Researcher: Binder side chains cluster around a loop isoleucine of our target, a DsbD N-terminal domain-containing thiol:disulfide interchange protein from Pseudovibrio.

The target is: MAILAVSLSSPAVADLAIGTEWQRMEGGAVRLIRASTAEPDGTYKAGLEFKLEPGWHTYWRYPGEAGIPTEATFSGSTNLADAELLFPAPKRYSDGFSTSLVYKDRVVLPLVLQRESANRTAVVNMTVSFGVCQHICIPAEQQLSLVLPRTGAADPDADAIINSAFASLPARTTDEAGPFSKVEIVEGEAKPVLAIAAAVSAPQDAVDLFVEGPAGSYNGVPELVEMDQNTAHWHLPLTGFPRSQDGLDLTLTLVTPNGSVEHKTHIPLPDEVKKKS

The starting 93-residue minibinder is: MTKEEKAEKVYKKLKKKYPDVIKLMSAWAKFPIPKRLVKKQLKVLAKLAAEKYGFSKKREKKLLKELKKAFLALAKKSGDYSEEEIEEILKDV

A model of the two together, with the target as the first chain:
Amino acid sequence: MAILAVSLSSPAVADLAIGTEWQRMEGGAVRLIRASTAEPDGTYKAGLEFKLEPGWHTYWRYPGEAGIPTEATFSGSTNLADAELLFPAPKRYSDGFSTSLVYKDRVVLPLVLQRESANRTAVVNMTVSFGVCQHICIPAEQQLSLVLPRTGAADPDADAIINSAFASLPARTTDEAGPFSKVEIVEGEAKPVLAIAAAVSAPQDAVDLFVEGPAGSYNGVPELVEMDQNTAHWHLPLTGFPRSQDGLDLTLTLVTPNGSVEHKTHIPLPDEVKKKS
Amino acid sequence: MTKEEKAEKVYKKLKKKYPDVIKLMSAWAKFPIPKRLVKKQLKVLAKLAAEKYGFSKKREKKLLKELKKAFLALAKKSGDYSEEEIEEILKDV
Repeated sequence: MAILAVSLSSPAVADLAIGTEWQRMEGGAVRLIRASTAEPDGTYKAGLEFKLEPGWHTYWRYPGEAGIPTEATFSGSTNLADAELLFPAPKRYSDGFSTSLVYKDRVVLPLVLQRESANRTAVVNMTVSFGVCQHICIPAEQQLSLVLPRTGAADPDADAIINSAFASLPARTTDEAGPFSKVEIVEGEAKPVLAIAAAVSAPQDAVDLFVEGPAGSYNGVPELVEMDQNTAHWHLPLTGFPRSQDGLDLTLTLVTPNGSVEHKTHIPLPDEVKKKS
Repeated sequence: MTKEEKAEKVYKKLKKKYPDVIKLMSAWAKFPIPKRLVKKQLKVLAKLAAEKYGFSKKREKKLLKELKKAFLALAKKSGDYSEEEIEEILKDV
């Protein structure tokens, strides 16, 4: 057998690669892929692609009550000013012990890369930490290195994968333009809850809602409590949210058949809720 | 005998008798994972092992206590968890 195959993977060949080799782990594989070329504004689009075996899942950035959040760092990159990993809407998953927010089968997490200089080659060195789970979650860490060339070769299949991943991201909305009509703490019969209402044009089994609290929160997932013709209503216990005098910063992700939306908001905490701290 | 020495003895015993169980738990000790997940997974692992090996509920509870000790031994060896984190993980389990 010729050893020549190893030397053919030299840096010059890697400079042309559209993606990394698949990095295998228990339950699946992951790779980093890039778009053929940078965007007109100089941004470079890429994707972190997971290929999971049947029955295995990985987590959203906010995994729910108990899970391993997917996180990335980019130490050791060259000519890279900023990097942001983005997350398509997850699915609700219950294993009989807890509810988690997950991805199954195939998923591509969009990645937005800002080069320090668009006139030079960049190298992305990504360390991604995540969990892969069937019945028990196994933490994993992968290092992925990919060159962002000044001039790339066309690769329509990679471009389609990345464009599809970016198209799947939740649309960001505002209070004035979004579907949410109520986000507030209400006095429940036994204890206060976070009440959320949103306009939906879909049956109740086709909608879902996820709530992220501030860093360190471990809140559960909302429960749908009422669906009238055009409005869905959810309640979420306050367990796992901090009791800050400054209120709560929340990110809401609404999933419908027509797409997903993401809405960031701030709500005050009533005085009676603050007293517990 | 110290708490750490007792934990090491339990770890070695479980590794010899139930190496599949210890292999899964060893991954958690290598990487810091959320403490709530560690608590959940110790309970799940005890239940799955009990199903696999036909343990009674009483033996399952005993296994959970042994898994806590084995986790302490693994976490101390790895150095990836602080003493405070280990104490917090094991406090309610």

Modeller: Every structure and binding effect here is a computed estimate that only experiments could confirm.

Researcher: Binder Q41, on helix 3, touches target I136 and C137, hydrogen-bonding to the latter's backbone. What does Q41Y do?

Modeller: It comes out behind the start in the prediction. No reliable pose emerges; tyrosine may fit poorly against this backbone.

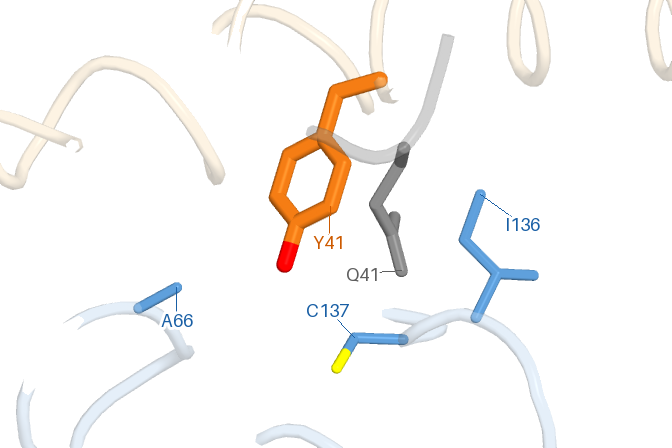
Q41Y, old side chain gray and new orange, with target A66, I136 and C137 in blue. Here and below, any dashes link polar atoms that lie close in one sampled model; the description keeps to bonds found in a majority of the models.

Researcher: And V44I, where valine rests against target I136?

Modeller: That falls behind too, with its placement uncertain. Space there may be limited.

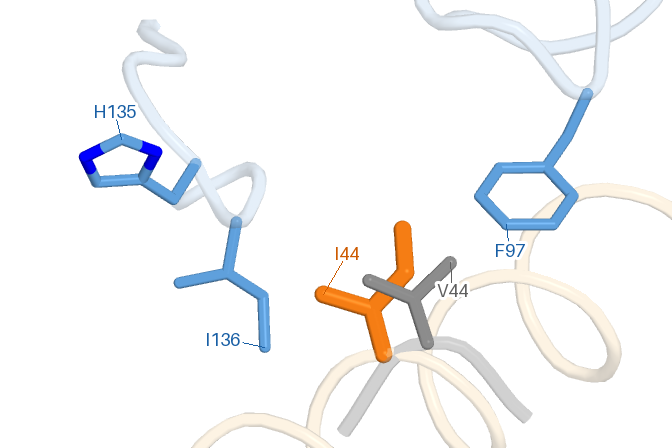
V44I beside target F97, H135 and I136.

Researcher: What about changing both of those I136 neighbours with Q41Y+V44S?

Modeller: The prediction puts it behind. There is no dependable pose, and serine's own effect is unclear.

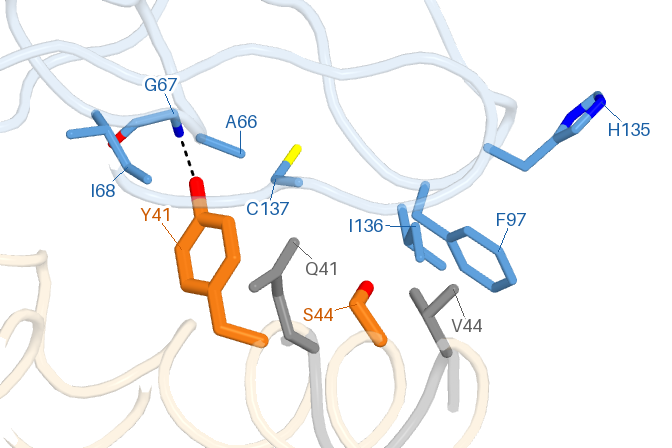
Q41Y+V44S near target F97, I136 and C137.

Researcher: V44W+L45I also replaces helix 3 residues touching target I136.

Modeller: This mutant comes out behind, its docking too uncertain to explain why.

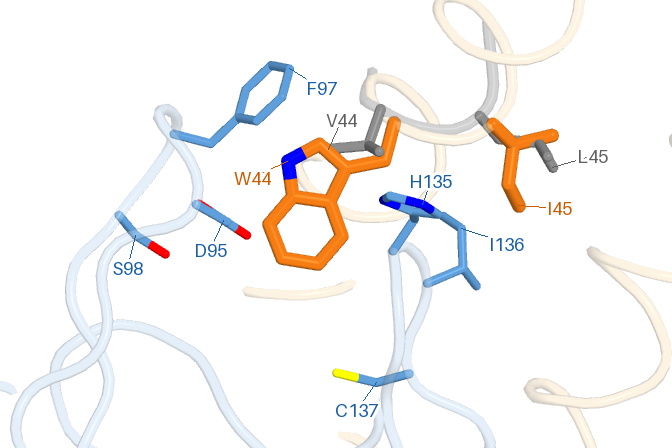
V44W+L45I laid onto the earlier pose, near target D95, F97 and I136.

Researcher: And F31L+L45Q+L48F? F31 on helix 2 meets target P139 and E141, while both leucines meet I136.

Modeller: It ends up behind, without a trustworthy pose. Disturbed hydrophobic packing is plausible, but no single mutation can be blamed.

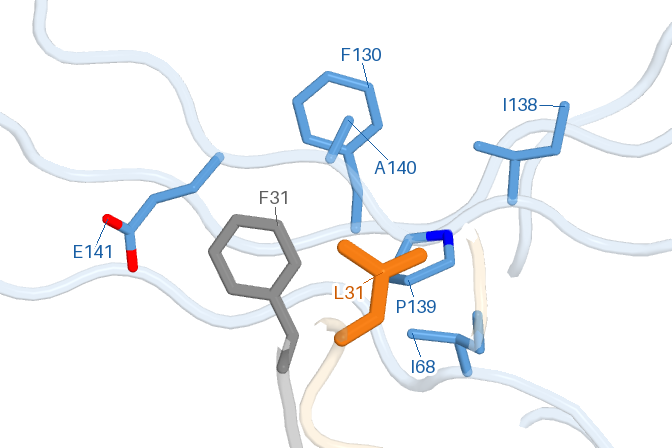
F31L laid onto the earlier pose, near target I68, P139 and E141.

Researcher: In R36Q+D80N, the helix 3 arginine lies against target Y218, and the loop aspartate has no lasting target contact.

Modeller: The pair comes out ahead in the prediction, becoming the best design so far. Q36 keeps Y218, binder L37 gains target C137, and A27 slips from target P139. Those shifts don't reveal which mutation helps.

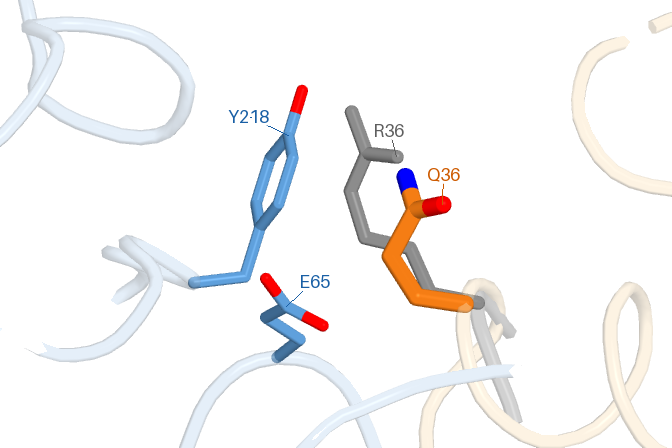
R36Q beside target E65 and Y218.

Researcher: From there, what about A27L+K30E on helix 2? A27 only grazes target P139, and K30 has no steady partner.

Modeller: It moves ahead, and both mutations carry forward. L27 presses on P139, while E30 stays free. Binder L24 and L45 gain target I136 and V44 gains H135, though Q41 loses its backbone bond. Leucine's longer nonpolar reach toward the proline ring may help, but it isn't tested alone.

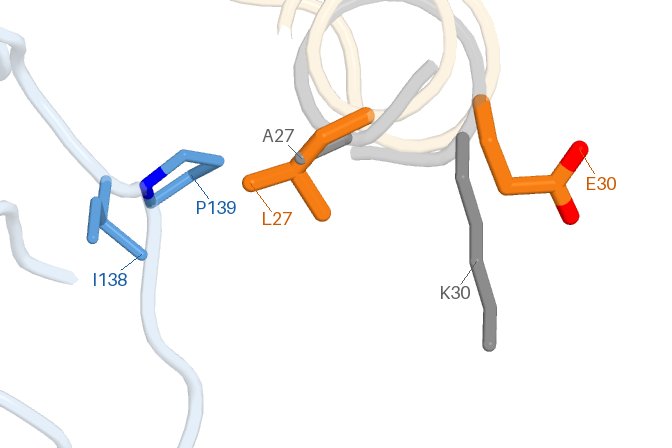
A27L+K30E with target I138 and P139.

Researcher: Next is V44W+L45F+A46V. V44 now touches target F97, H135 and I136, L45 touches I136, and A46 is off the interface.

Modeller: It lands behind the best design so far. W44 and F45 keep those contacts, W44 adds a hydrogen bond to target D95, and V46 stays uninvolved. Binder L24 loses I136, so the rings may crowd that patch.

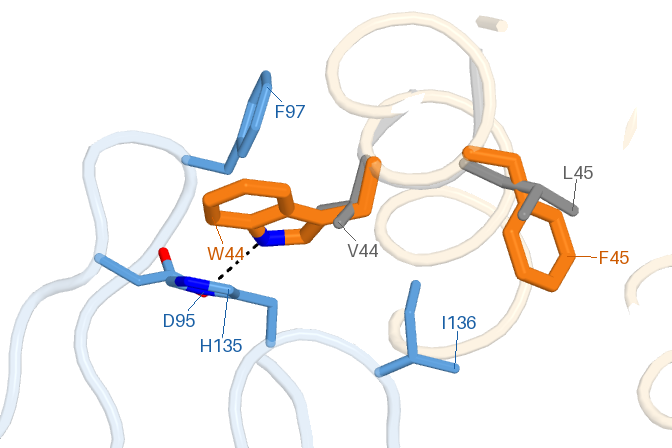
V44W+L45F among target D95, F97, H135 and I136.

Researcher: And W28F+Q36H? W28 touches target I136 and hydrogen-bonds to the C137 backbone; Q36 meets target Y218.

Modeller: The prediction places it far behind. F28 keeps I136 but lacks the indole NH that donates the bond. H36 keeps Y218 and bonds to target E65's backbone, and Q41 regains its bond, yet binder L24 and L27 lose their packing. Losing tryptophan is a likely cause, though not isolated.

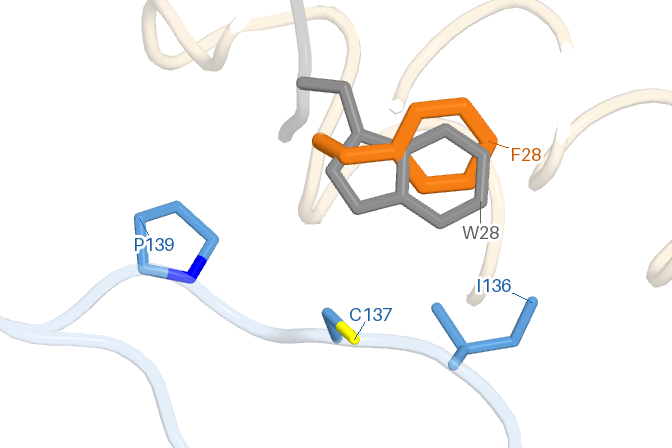
W28F beside target I136, C137 and P139.

Researcher: Q36L+L37F changes that Y218 contact and a leucine nestled against target A66, G67, I68 and C137.

Modeller: This one comes out far behind. F37 keeps its neighbours and Q41 regains its bond, but L36 leaves Y218, and binder K40, K43 and V44 lose target F97. Perhaps the larger ring displaces helix 3.

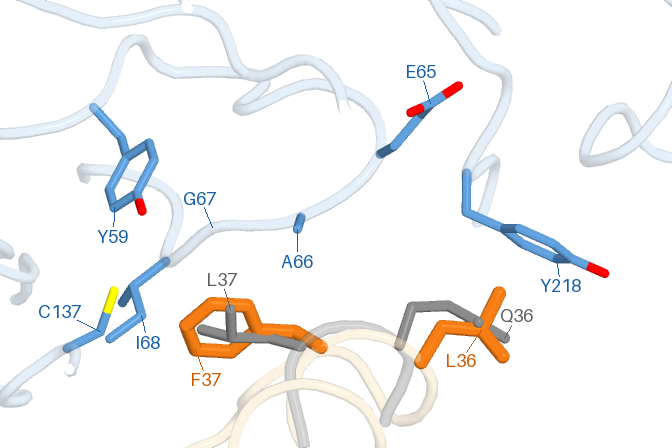
Q36L+L37F near target A66, G67, I68, C137 and Y218.

Researcher: What of P32G, in the loop between helices 2 and 3, without steady target contact?

Modeller: It comes out ahead and is kept. Glycine makes no steady contact either, but binder F31 gains target A140 and E141, and W28 trades I136 for P139. A more flexible loop may let those rings settle against the target strand.

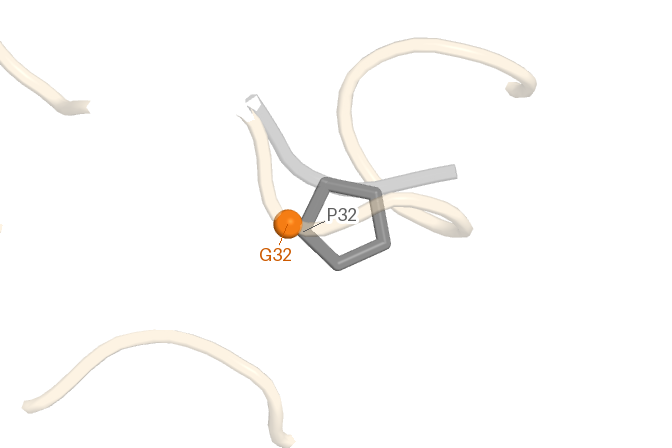
P32G, with no target residue near enough to draw.

Researcher: Now I33Y+Q41N. I33, in that same loop, touches target I68 and P139; Q41 currently touches I136 and C137 and bonds to the H135 and C137 backbones.

Modeller: It drops far behind, with no credible pose. Tyrosine may not match the shape isoleucine fills, or asparagine may lack glutamine's reach.

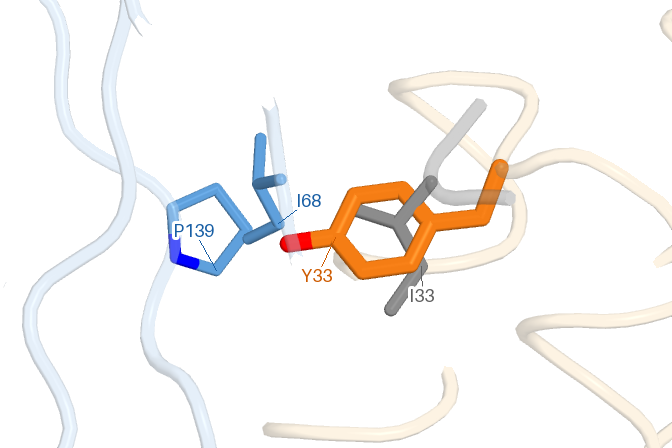
I33Y beside target I68 and P139.

Researcher: How about L27K+K40R+L45Y? L27 sits on target P139 and L45 on I136. K40, on helix 3, forms a salt bridge with target D95, hydrogen-bonds to S98 and leans on F97.

Modeller: That mutant comes out far behind in the prediction. R40 gives up all three partners, instead touching target E65 and A66 and bonding to the E65 backbone. K27 meets target I138 and P139, Y45 only brushes I136, and binder I33 loses P139. Arginine keeps the positive charge but apparently not lysine's fit, although the other mutations may share the blame.

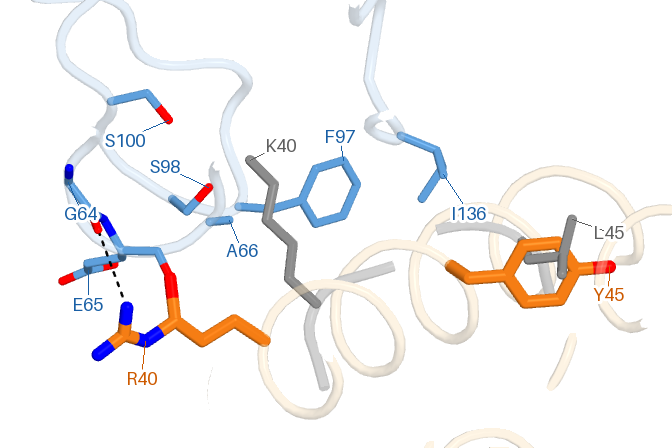
K40R+L45Y among target E65, A66, F97, S98 and I136.

Researcher: L24N+I33S+Q41M replaces a helix 2 leucine touching target I136, the isoleucine against target I68 and P139, and the glutamine bonded to the target backbone at H135 and C137.

Modeller: Again the mutant is far behind. Its placement is unresolved, so contacts cannot explain the loss. Serine offers little of isoleucine's nonpolar surface, and methionine lacks glutamine's amide; either could matter.

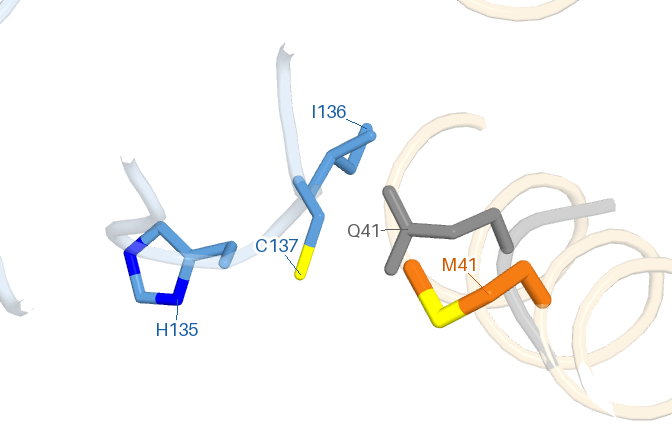
Q41M beside target H135, I136 and C137.

Researcher: What does L27Y do alone, replacing the leucine on target P139?

Modeller: It comes out about level in the prediction, so leucine stays. Y27 still covers P139 and adds a hydrogen bond to its backbone, while binder F31 loses target E141. Either side chain seems able to cover the proline, and the extra bond brings no clear advantage.

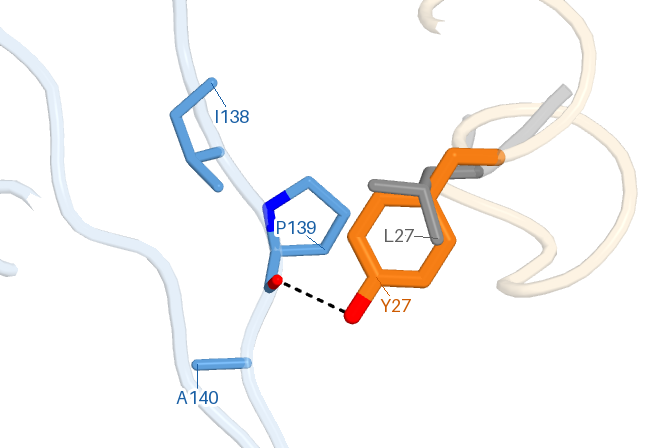
L27Y with target I138, P139 and A140.

Researcher: And L24D+V38A+L90I? L24 touches target I136, while V38 on helix 3 and L90 on helix 5 have no lasting target contact.

Modeller: The prediction puts it ahead, and all three mutations are kept. D24 still touches I136, and A38 and I90 remain off the interface. Binder W28 regains target I136, F31 gains I68 but loses E141, and K47 reaches F97. Q41 loses both backbone bonds. The helices may settle a little differently, but the contacts don't show which mutation is responsible.

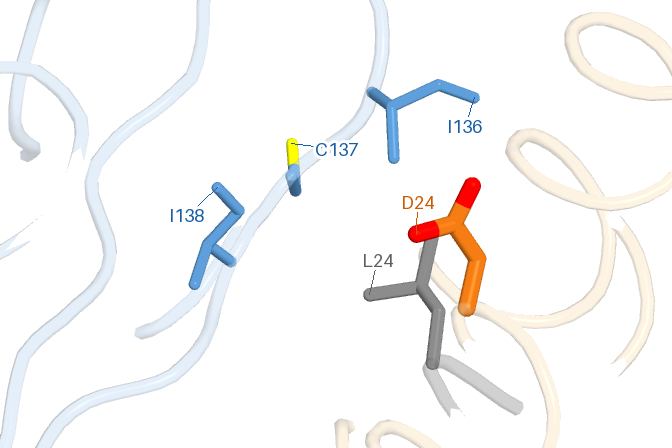
L24D beside target I136, C137 and I138.

Researcher: Which design is best overall?

Modeller: That one, carrying L24D+A27L+K30E+P32G+R36Q+V38A+D80N+L90I. It comes out far ahead of the start in the prediction, with a confidently modelled interface.

Its sequence is: MTKEEKAEKVYKKLKKKYPDVIKDMSLWAEFGIPKQLAKKQLKVLAKLAAEKYGFSKKREKKLLKELKKAFLALAKKSGNYSEEEIEEIIKDV

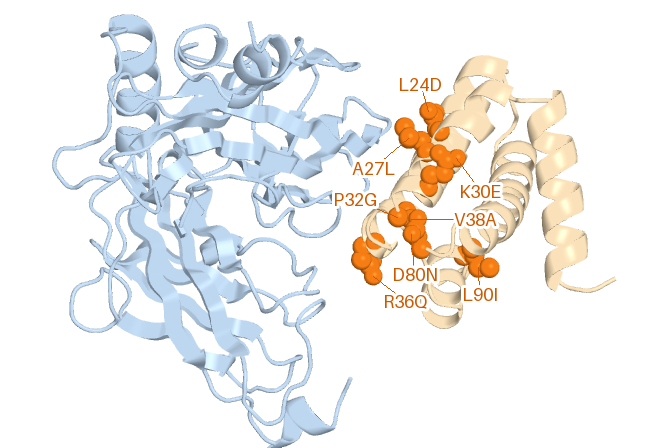
The final complex, target pale blue and binder pale orange, with side chains that differ from the start as orange spheres.

Researcher: So what does this target want from a binder?

Modeller: The predictions favor closely fitted nonpolar cover over target I136, C137, P139 and I68. That means leucine or tyrosine at binder position 27, phenylalanine at 31, isoleucine at 33, and leucines at 37, 45 and 48. Tryptophan at 28 supplies both packing and a hydrogen bond to the C137 backbone, and a compact valine at 44 meets target F97 and H135.

Around that patch, they favor lysine at 40 for target D95, S98 and F97, with binder K43 and K47 also lying on F97, and glutamine at 36 beside target Y218. Glutamine is preferred at 41 as well, although two mutants come out ahead while losing backbone bonding there. Glycine at 32 helps without any steady target contact, and is the only gain traced to a single mutation.

They disfavor tyrosine at 41 and isoleucine at 44, each tried alone. Mutants with aromatic rings at 37, 44 or 45, arginine at 40, or replacements for W28 or I33 also fall behind, though those warnings rest on combined mutations.